# Antibody variants against an RCK C-terminal domain-containing protein

The target is an RCK C-terminal domain-containing protein from Nostocales.

Target sequence: MALGLTSVKITLNSCHCGMVLTTLQLPEKCLVMGIVRDNLLILASAEPIIWYGDYVLAIALSQALVPALKVALNKKHPIHYSHKECFIKNLTIRQ

Starting antibody Fv, with the heavy and light chains each numbered sequentially: VH: QVQLVQSGAEVKKPGASVKVSCKASGYTSIFDAIHWVRQAPGQGLEWMGYIFTVIGLTKYHQNFKDRVTMTRDTSISTAYMELSRLRSDDTAVYYCARPDVESQNLAVMAYWGQGTTVTVSS VL: DIVMSQSPSSLSASVGDRVTITCKSSQSLLRSYNGKNGLAWYQQKPGKSPKLLIYWASTRQSGVPDRFSGSGSGTDFTLTISSLQPEDFATYYCQQAYSGVTFGQGTKLEIK

Predicted structure:
Amino acid sequence: MALGLTSVKITLNSCHCGMVLTTLQLPEKCLVMGIVRDNLLILASAEPIIWYGDYVLAIALSQALVPALKVALNKKHPIHYSHKECFIKNLTIRQ
Amino acid sequence: QVQLVQSGAEVKKPGASVKVSCKASGYTSIFDAIHWVRQAPGQGLEWMGYIFTVIGLTKYHQNFKDRVTMTRDTSISTAYMELSRLRSDDTAVYYCARPDVESQNLAVMAYWGQGTTVTVSS
Amino acid sequence: DIVMSQSPSSLSASVGDRVTITCKSSQSLLRSYNGKNGLAWYQQKPGKSPKLLIYWASTRQSGVPDRFSGSGSGTDFTLTISSLQPEDFATYYCQQAYSGVTFGQGTKLEIK
């Protein structure tokens, strides 16, 4: 069975910005593996907080699930957010 | 034991392209990246870019962005670097290198190939 | 690009000497996420591939002798060889591993 390995770059209006990676609600038989932040590899076991510009790495247990996984990873806020709003949220959560 | 084995030396004329291969053996991870670094005779190290091999995500240095293509074939654990529109100052040894996942820094090049000499001359 | 400047460009020393090589970056390499600096040091002998010595500014790669140590933070970094051995004749490169990759120009270490 071919696994569906994928990545999504987190944008400022992502619903996931500021969330702990392992708390993402994904379709069944999909799971997160980690994030890449510039040159930094952070595994899901470290429970990192997702930031603007991160690449979220995830896997679907079949190729047929990849479209649904990408939709879940690409969830966006319906309201336009600015760079400042996302950045401030991330800093507040971290502290 | 992780090993990176590169293809053999190449002699090219100006204007041609070269494609160097880098085959990984030993344990590998889905978080593997392959860097390409070159070194002209008597000169220092020059980073060309990397490919994050499982998903094919590439990052190229600006100096090579218009001429370099990095690819991979995951079925044979092999990465490729192709440099087009060669010039005499592209004469160099070309290295592939990869990080150790344990470092958690994709730019820390823990393992290096043996190098591939590319000579560009009329 | 983050510019990396090494000093000196070359030096000569005797076996047993303490040697320092410095590296300066054009911007801070400190990652706020983990408090570590994205800086590595490599050794390269003539005709050979580079060998990783130090990463995260001060963490020694497995198999590297403990006479090699790295220090520094932000923009200023130092590689120290506490007691120079004959096999340490080589060129040494610093490398930023913060965003993309940039190497210093190298420091050639000659043994008297």

All structures and binding outcomes here are computed predictions, and none has been measured.

## 1. Light R31Y

Is the light R31Y variant predicted to bind better than the starting design, worse, or the same?

Better. Light R31 forms a salt bridge with target D38, whereas the tyrosine rests against target L40. Heavy L106 also stops packing against target N39. Covering a leucine with an aromatic ring may be worth more here than the charge pair. This variant becomes the running best.

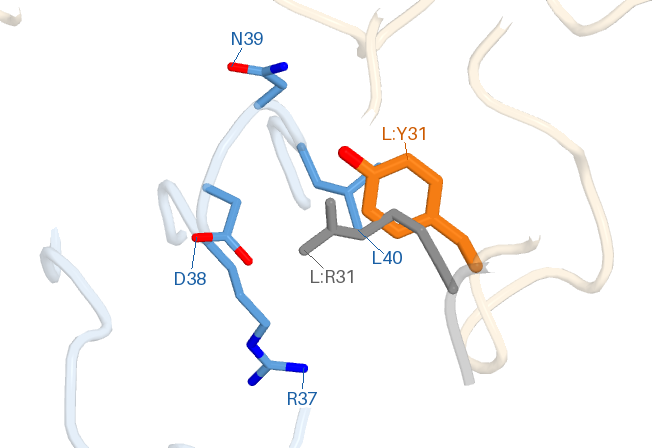
Light R31Y beside target R37, D38, N39 and L40, with the old side chain gray, the new one orange and the target's residues blue. The close-ups each come from a single predicted structure, whose polar contacts are dashed; some don't hold up in repeat predictions, and the text doesn't count them.

## 2. Heavy L106T and light Y33G

In predicted binding, is heavy L106T with light Y33G an improvement or a regression?

A regression, so neither is kept. Threonine retains the main-chain hydrogen bond to target N39 and adds another bond, but gives up the leucine's packing on target V36 and L41. Glycine loses the tyrosine's hold on target L40 and I42, and heavy F52 slips off target L57. Lost hydrophobic contact is the likely cost, though each replacement's share is unknown.

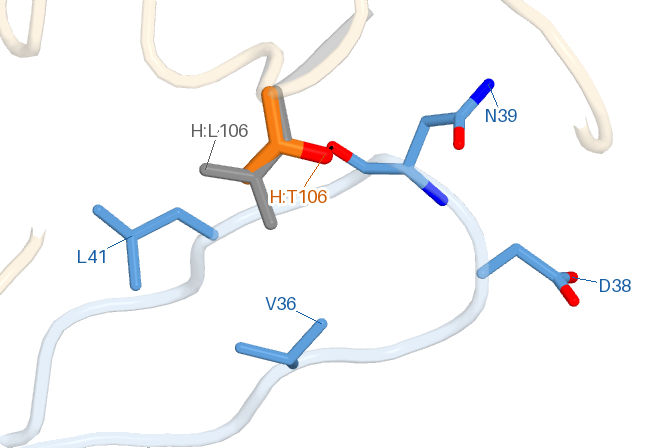
Heavy L106T with target V36, D38, N39 and L41.

## 3. Heavy N105D and light Y33H

Is this binder improved by heavy N105D with light Y33H?

It appears not; predicted binding worsens, and both are dropped. Heavy N105 only grazes target N39, while the aspartate lies against target L40. Histidine keeps the tyrosine's contact with target L40 but loses I42. Heavy I55 and L106 gain packing, and light Y98 loses its hydrogen bond to target N39. Either the smaller ring or a charge beside a leucine could be responsible.

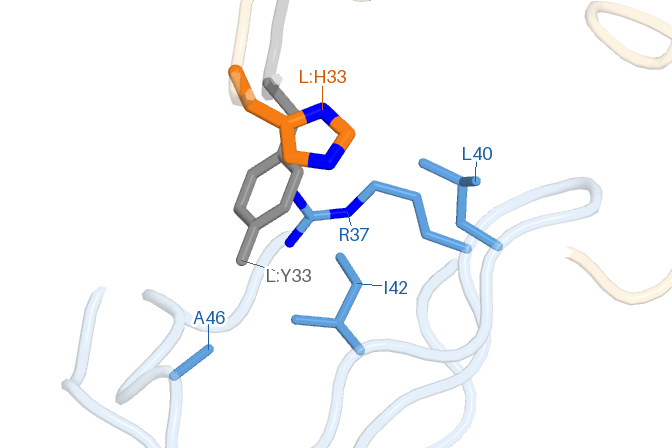
Light Y33H with target R37, L40, I42 and A46.

## 4. Heavy I55V

Is the heavy I55V variant predicted to strengthen or weaken binding?

Neither; predicted binding stays about the same. Isoleucine sits against target L5 and T6, and valine touches both plus S7. Either branched hydrophobic side chain seems to serve, and the running best stays as it is.

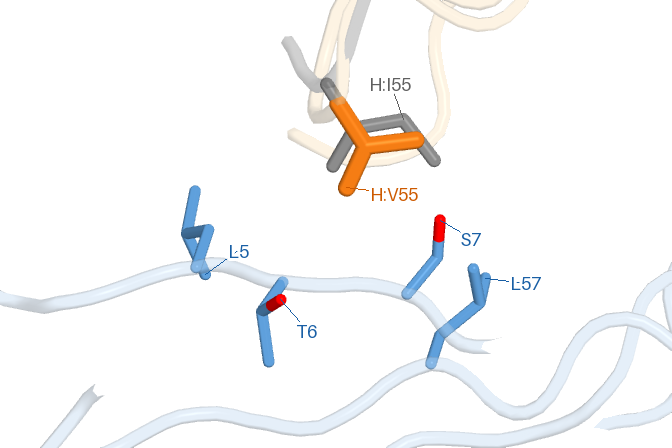
Heavy I55V with target L5, T6, S7 and L57.

## 5. Light A97D

Is light A97D expected to bind better than the running best, worse, or the same?

Far worse, and alanine stays. The backbone of light A97 hydrogen-bonds to target N39. With aspartate, the complex cannot be modelled reliably, so its contacts are unknown. One possibility is that a larger, charged side chain fits poorly so near target N39.

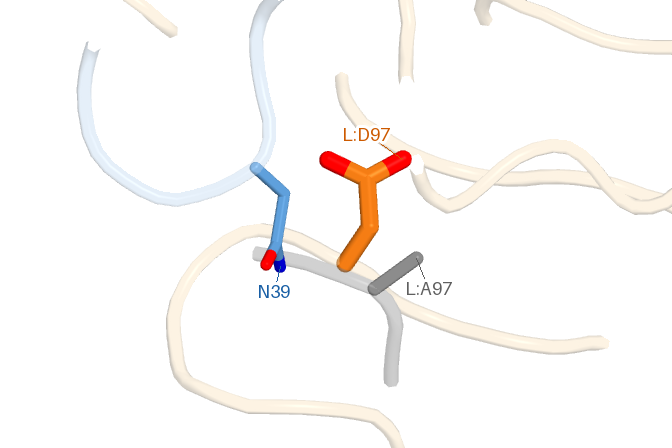
Light A97D with target N39.

## 6. Heavy V54G and I55V

For modelled binding, are heavy V54G and I55V together an improvement or a regression?

An improvement, and both join the running best. Glycine gives up most of heavy V54's contact with target L5, while heavy V55 again adds target S7 to L5 and T6. Heavy I30, F31 and L106 gain packing on target L5, G34 and N39 respectively, although light Y98 loses its bond to target N39.

Since heavy I55V alone changes little, the glycine probably matters, by itself or with the valine. It may let the neighbouring loops settle closer to the target.

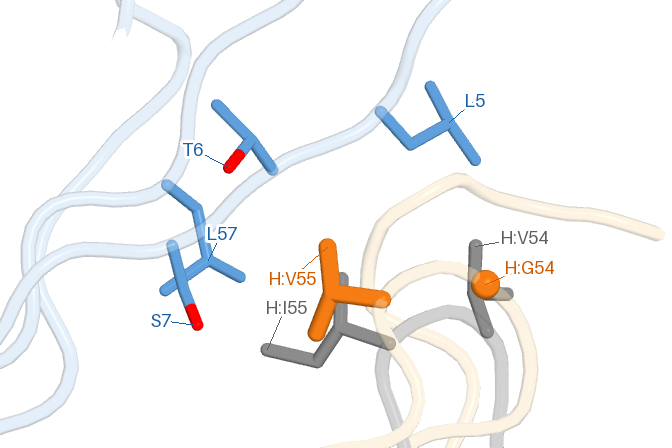
Heavy V54G and I55V with target L5, T6, S7 and L57.

## 7. Heavy F52L

Is this binder improved by heavy F52L?

It appears so; predicted binding strengthens, and the leucine is carried forward. Phenylalanine presses on target V36 and L57, which leucine only brushes, while light Y31 gains contact with target D38. The local contacts do not explain the gain, though less bulk might let the antibody sit more comfortably.

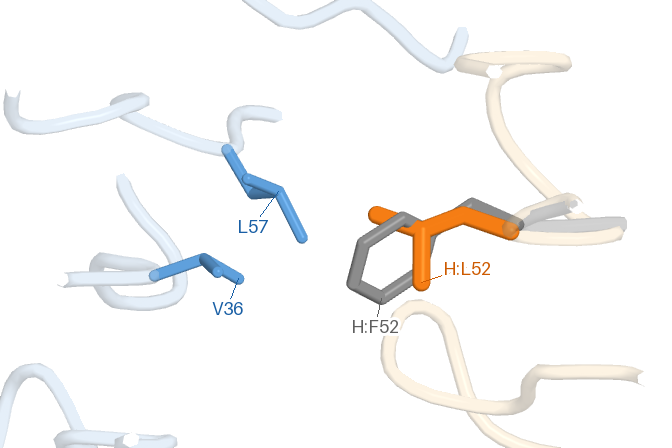
Heavy F52L with target V36 and L57.

## 8. Light Y98N

Is the light Y98N variant predicted to strengthen or weaken binding?

Predicted to weaken it, so tyrosine remains. In the running best, the backbone of light Y98 once more bonds to target N39, whereas asparagine only skims target D38 and N39. Light Y31 also loses its packing on target D38 and a hydrogen bond to the target N39 backbone. The ring of light Y98 may help hold both light-chain loops in position.

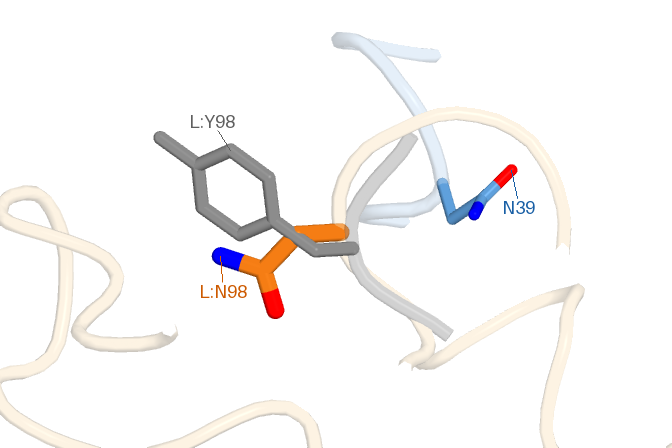
Light Y98N with target N39.

## 9. Heavy A107G

Is heavy A107G predicted to bind better than the running best, worse, or the same?

About the same, and it is not adopted. Alanine rests against target N39, which glycine hardly reaches. The methyl group apparently contributes little.

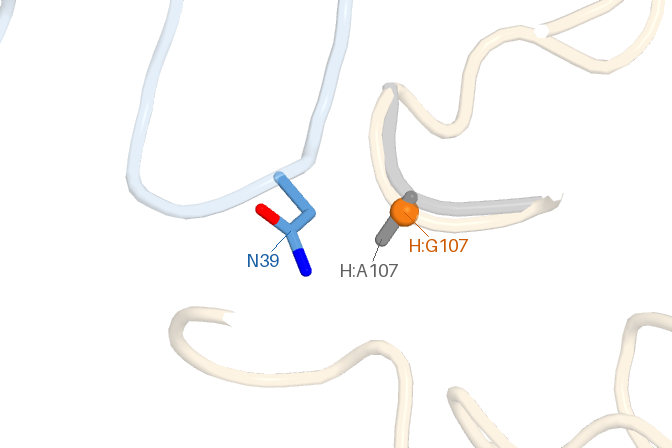
Heavy A107G with target N39.

## 10. Heavy Q104R

In computed binding, is heavy Q104R an improvement or a regression?

Neither; it performs on par, and glutamine stays. Both residues make a backbone-to-backbone hydrogen bond with target L41. Arginine also lies against target L41 and L43 without evident benefit, which suggests that the main chain does the useful work here.

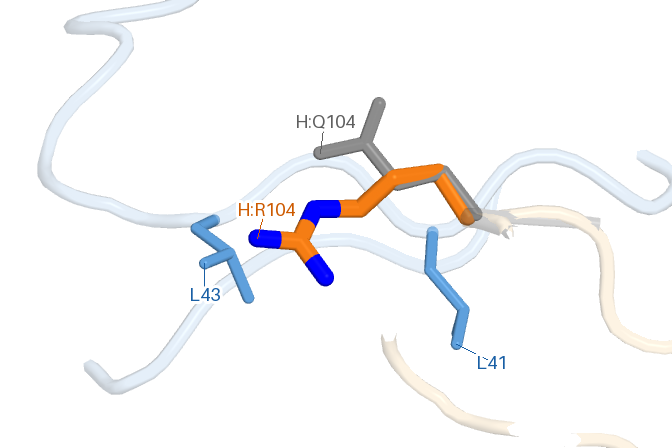
Heavy Q104R with target L41 and L43.

## 11. Light G100S

Is this binder improved by light G100S?

It appears not; predicted binding hardly changes. Glycine and serine offer the same backbone hydrogen bond to target N39, so a small side chain seems to be tolerated without adding anything. The running best keeps glycine.

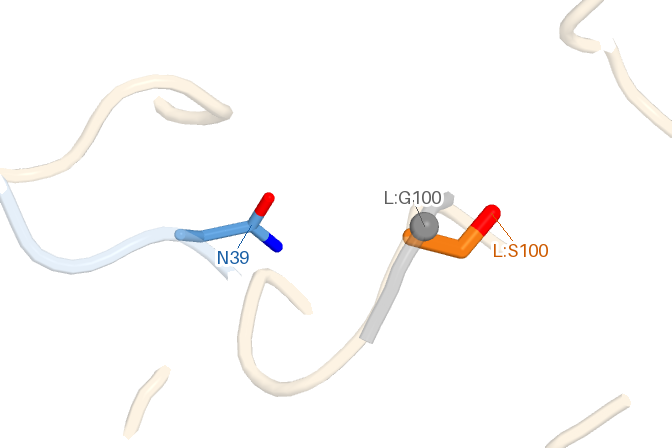
Light G100S with target N39.

## 12. Heavy V101P

Is the heavy V101P variant predicted to strengthen or weaken binding?

Neither; the prediction stays about level, and valine is retained. Both residues make only glancing contact with target L41, which may be why even proline's constrained backbone makes little difference.

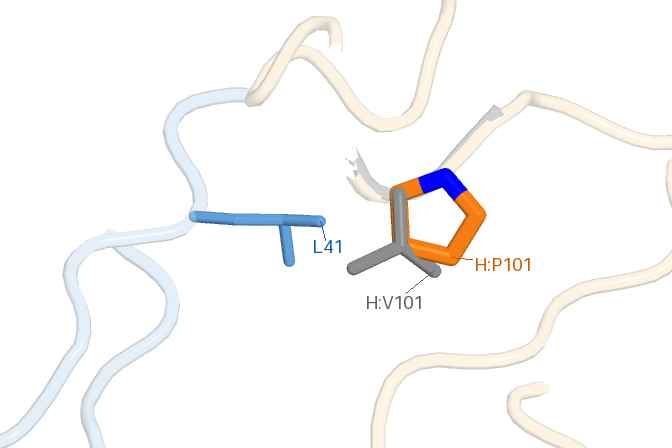
Heavy V101P with target L41.

## 13. Heavy I30F and V55I

Is the variant with heavy I30F and V55I expected to bind better, worse, or the same?

Much worse, and neither is kept. Phenylalanine holds on to heavy I30's partners, target L5 and M33, but trades target L57 for I59. Heavy I55 keeps target L5 and T6 but loses S7, and light Y31 comes away from target D38.

Isoleucine and valine perform alike at heavy position 55 in variant 4, so the bulky phenylalanine is the likelier cause. It is not tested alone, however, and the neighbouring residues now differ.

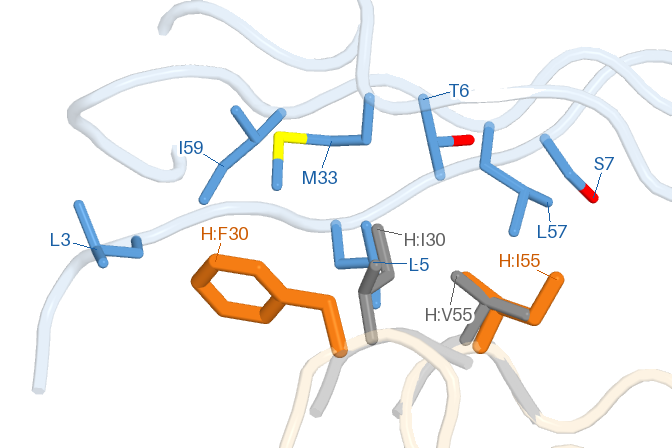
Heavy I30F and V55I with target L5, T6, S7, M33, L57 and I59.

## 14. Heavy A107L

In predicted binding, is heavy A107L an improvement or a regression?

A large regression, so alanine stays. Leucine touches target N39 as alanine does, but the surroundings shift. Heavy Y50 gains a hydrogen bond to target N39, and heavy N105 meets target L40. Meanwhile heavy F31 loses target G34, and light Y31 loses both target D38 and its bond to the N39 backbone. Given that glycine is tolerated, leucine probably crowds a tight space.

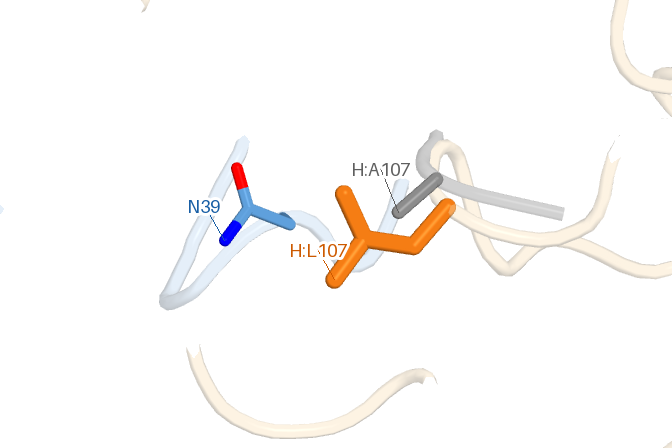
Heavy A107L with target N39.

## 15. Heavy N105Q and light Y98D

Is this binder improved by heavy N105Q with light Y98D?

It appears not; predicted binding falls sharply, and both are dropped. Glutamine makes fuller contact with target N39 than asparagine does, but aspartate loses the tyrosine's backbone bond and only grazes target D38 and N39. Heavy I30, heavy F31 and light Y31 lose packing on target L57, G34 and D38 respectively. Losing the ring, as in variant 8, and placing a negative charge near target D38 could both hurt, though the glutamine may also contribute.

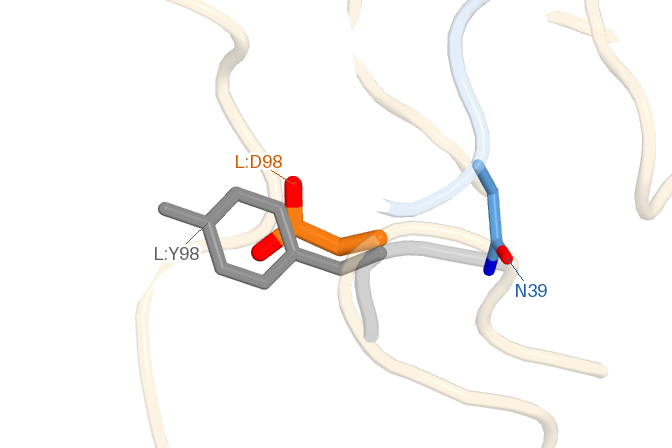
Light Y98D with target N39.

## Which design comes out best?

Variant 7, which carries light R31Y and heavy F52L, V54G and I55V. It is predicted to bind far better than the start, and its interface is modelled with confidence.

Its sequence: VH: QVQLVQSGAEVKKPGASVKVSCKASGYTSIFDAIHWVRQAPGQGLEWMGYILTGVGLTKYHQNFKDRVTMTRDTSISTAYMELSRLRSDDTAVYYCARPDVESQNLAVMAYWGQGTTVTVSS VL: DIVMSQSPSSLSASVGDRVTITCKSSQSLLYSYNGKNGLAWYQQKPGKSPKLLIYWASTRQSGVPDRFSGSGSGTDFTLTISSLQPEDFATYYCQQAYSGVTFGQGTKLEIK

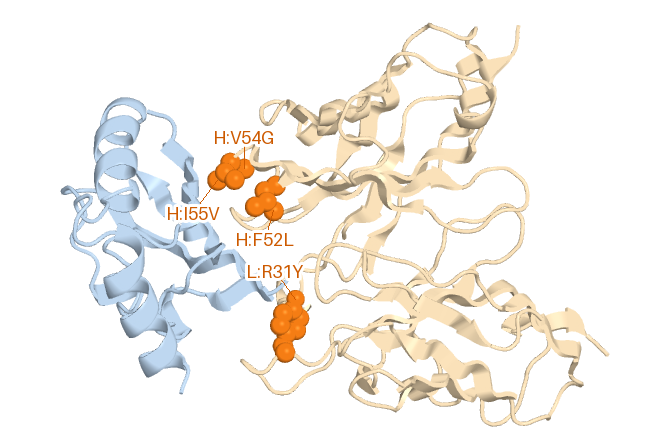
The whole final complex, with the target pale blue, the binder pale orange and the side chains that differ from the start as orange spheres.

## What does this target want from a binder?

The predictions favor hydrophobic cover for the target's strands. Heavy I30 and F31 gather around target M33 and L57, heavy L106 covers target V36 and L41, and light Y31, Y33 and W56 set aromatic rings against target L40. In heavy CDR2 they favor modest size: leucine at 52 and glycine at 54, paired with valine at 55.

They also favor backbone hydrogen bonds, from heavy L106 and light A97, Y98 and G100 to target N39, and from heavy Q104 to target L41. Light 98 does best as tyrosine and heavy 107 as a small residue, while heavy 101, heavy 104 and light 100 tolerate the replacements tried.

The predictions argue against bulk at heavy 107 and probably heavy 30, against aspartate near target D38 and N39, and against stripping hydrophobic contact from heavy 106 and light 33 together.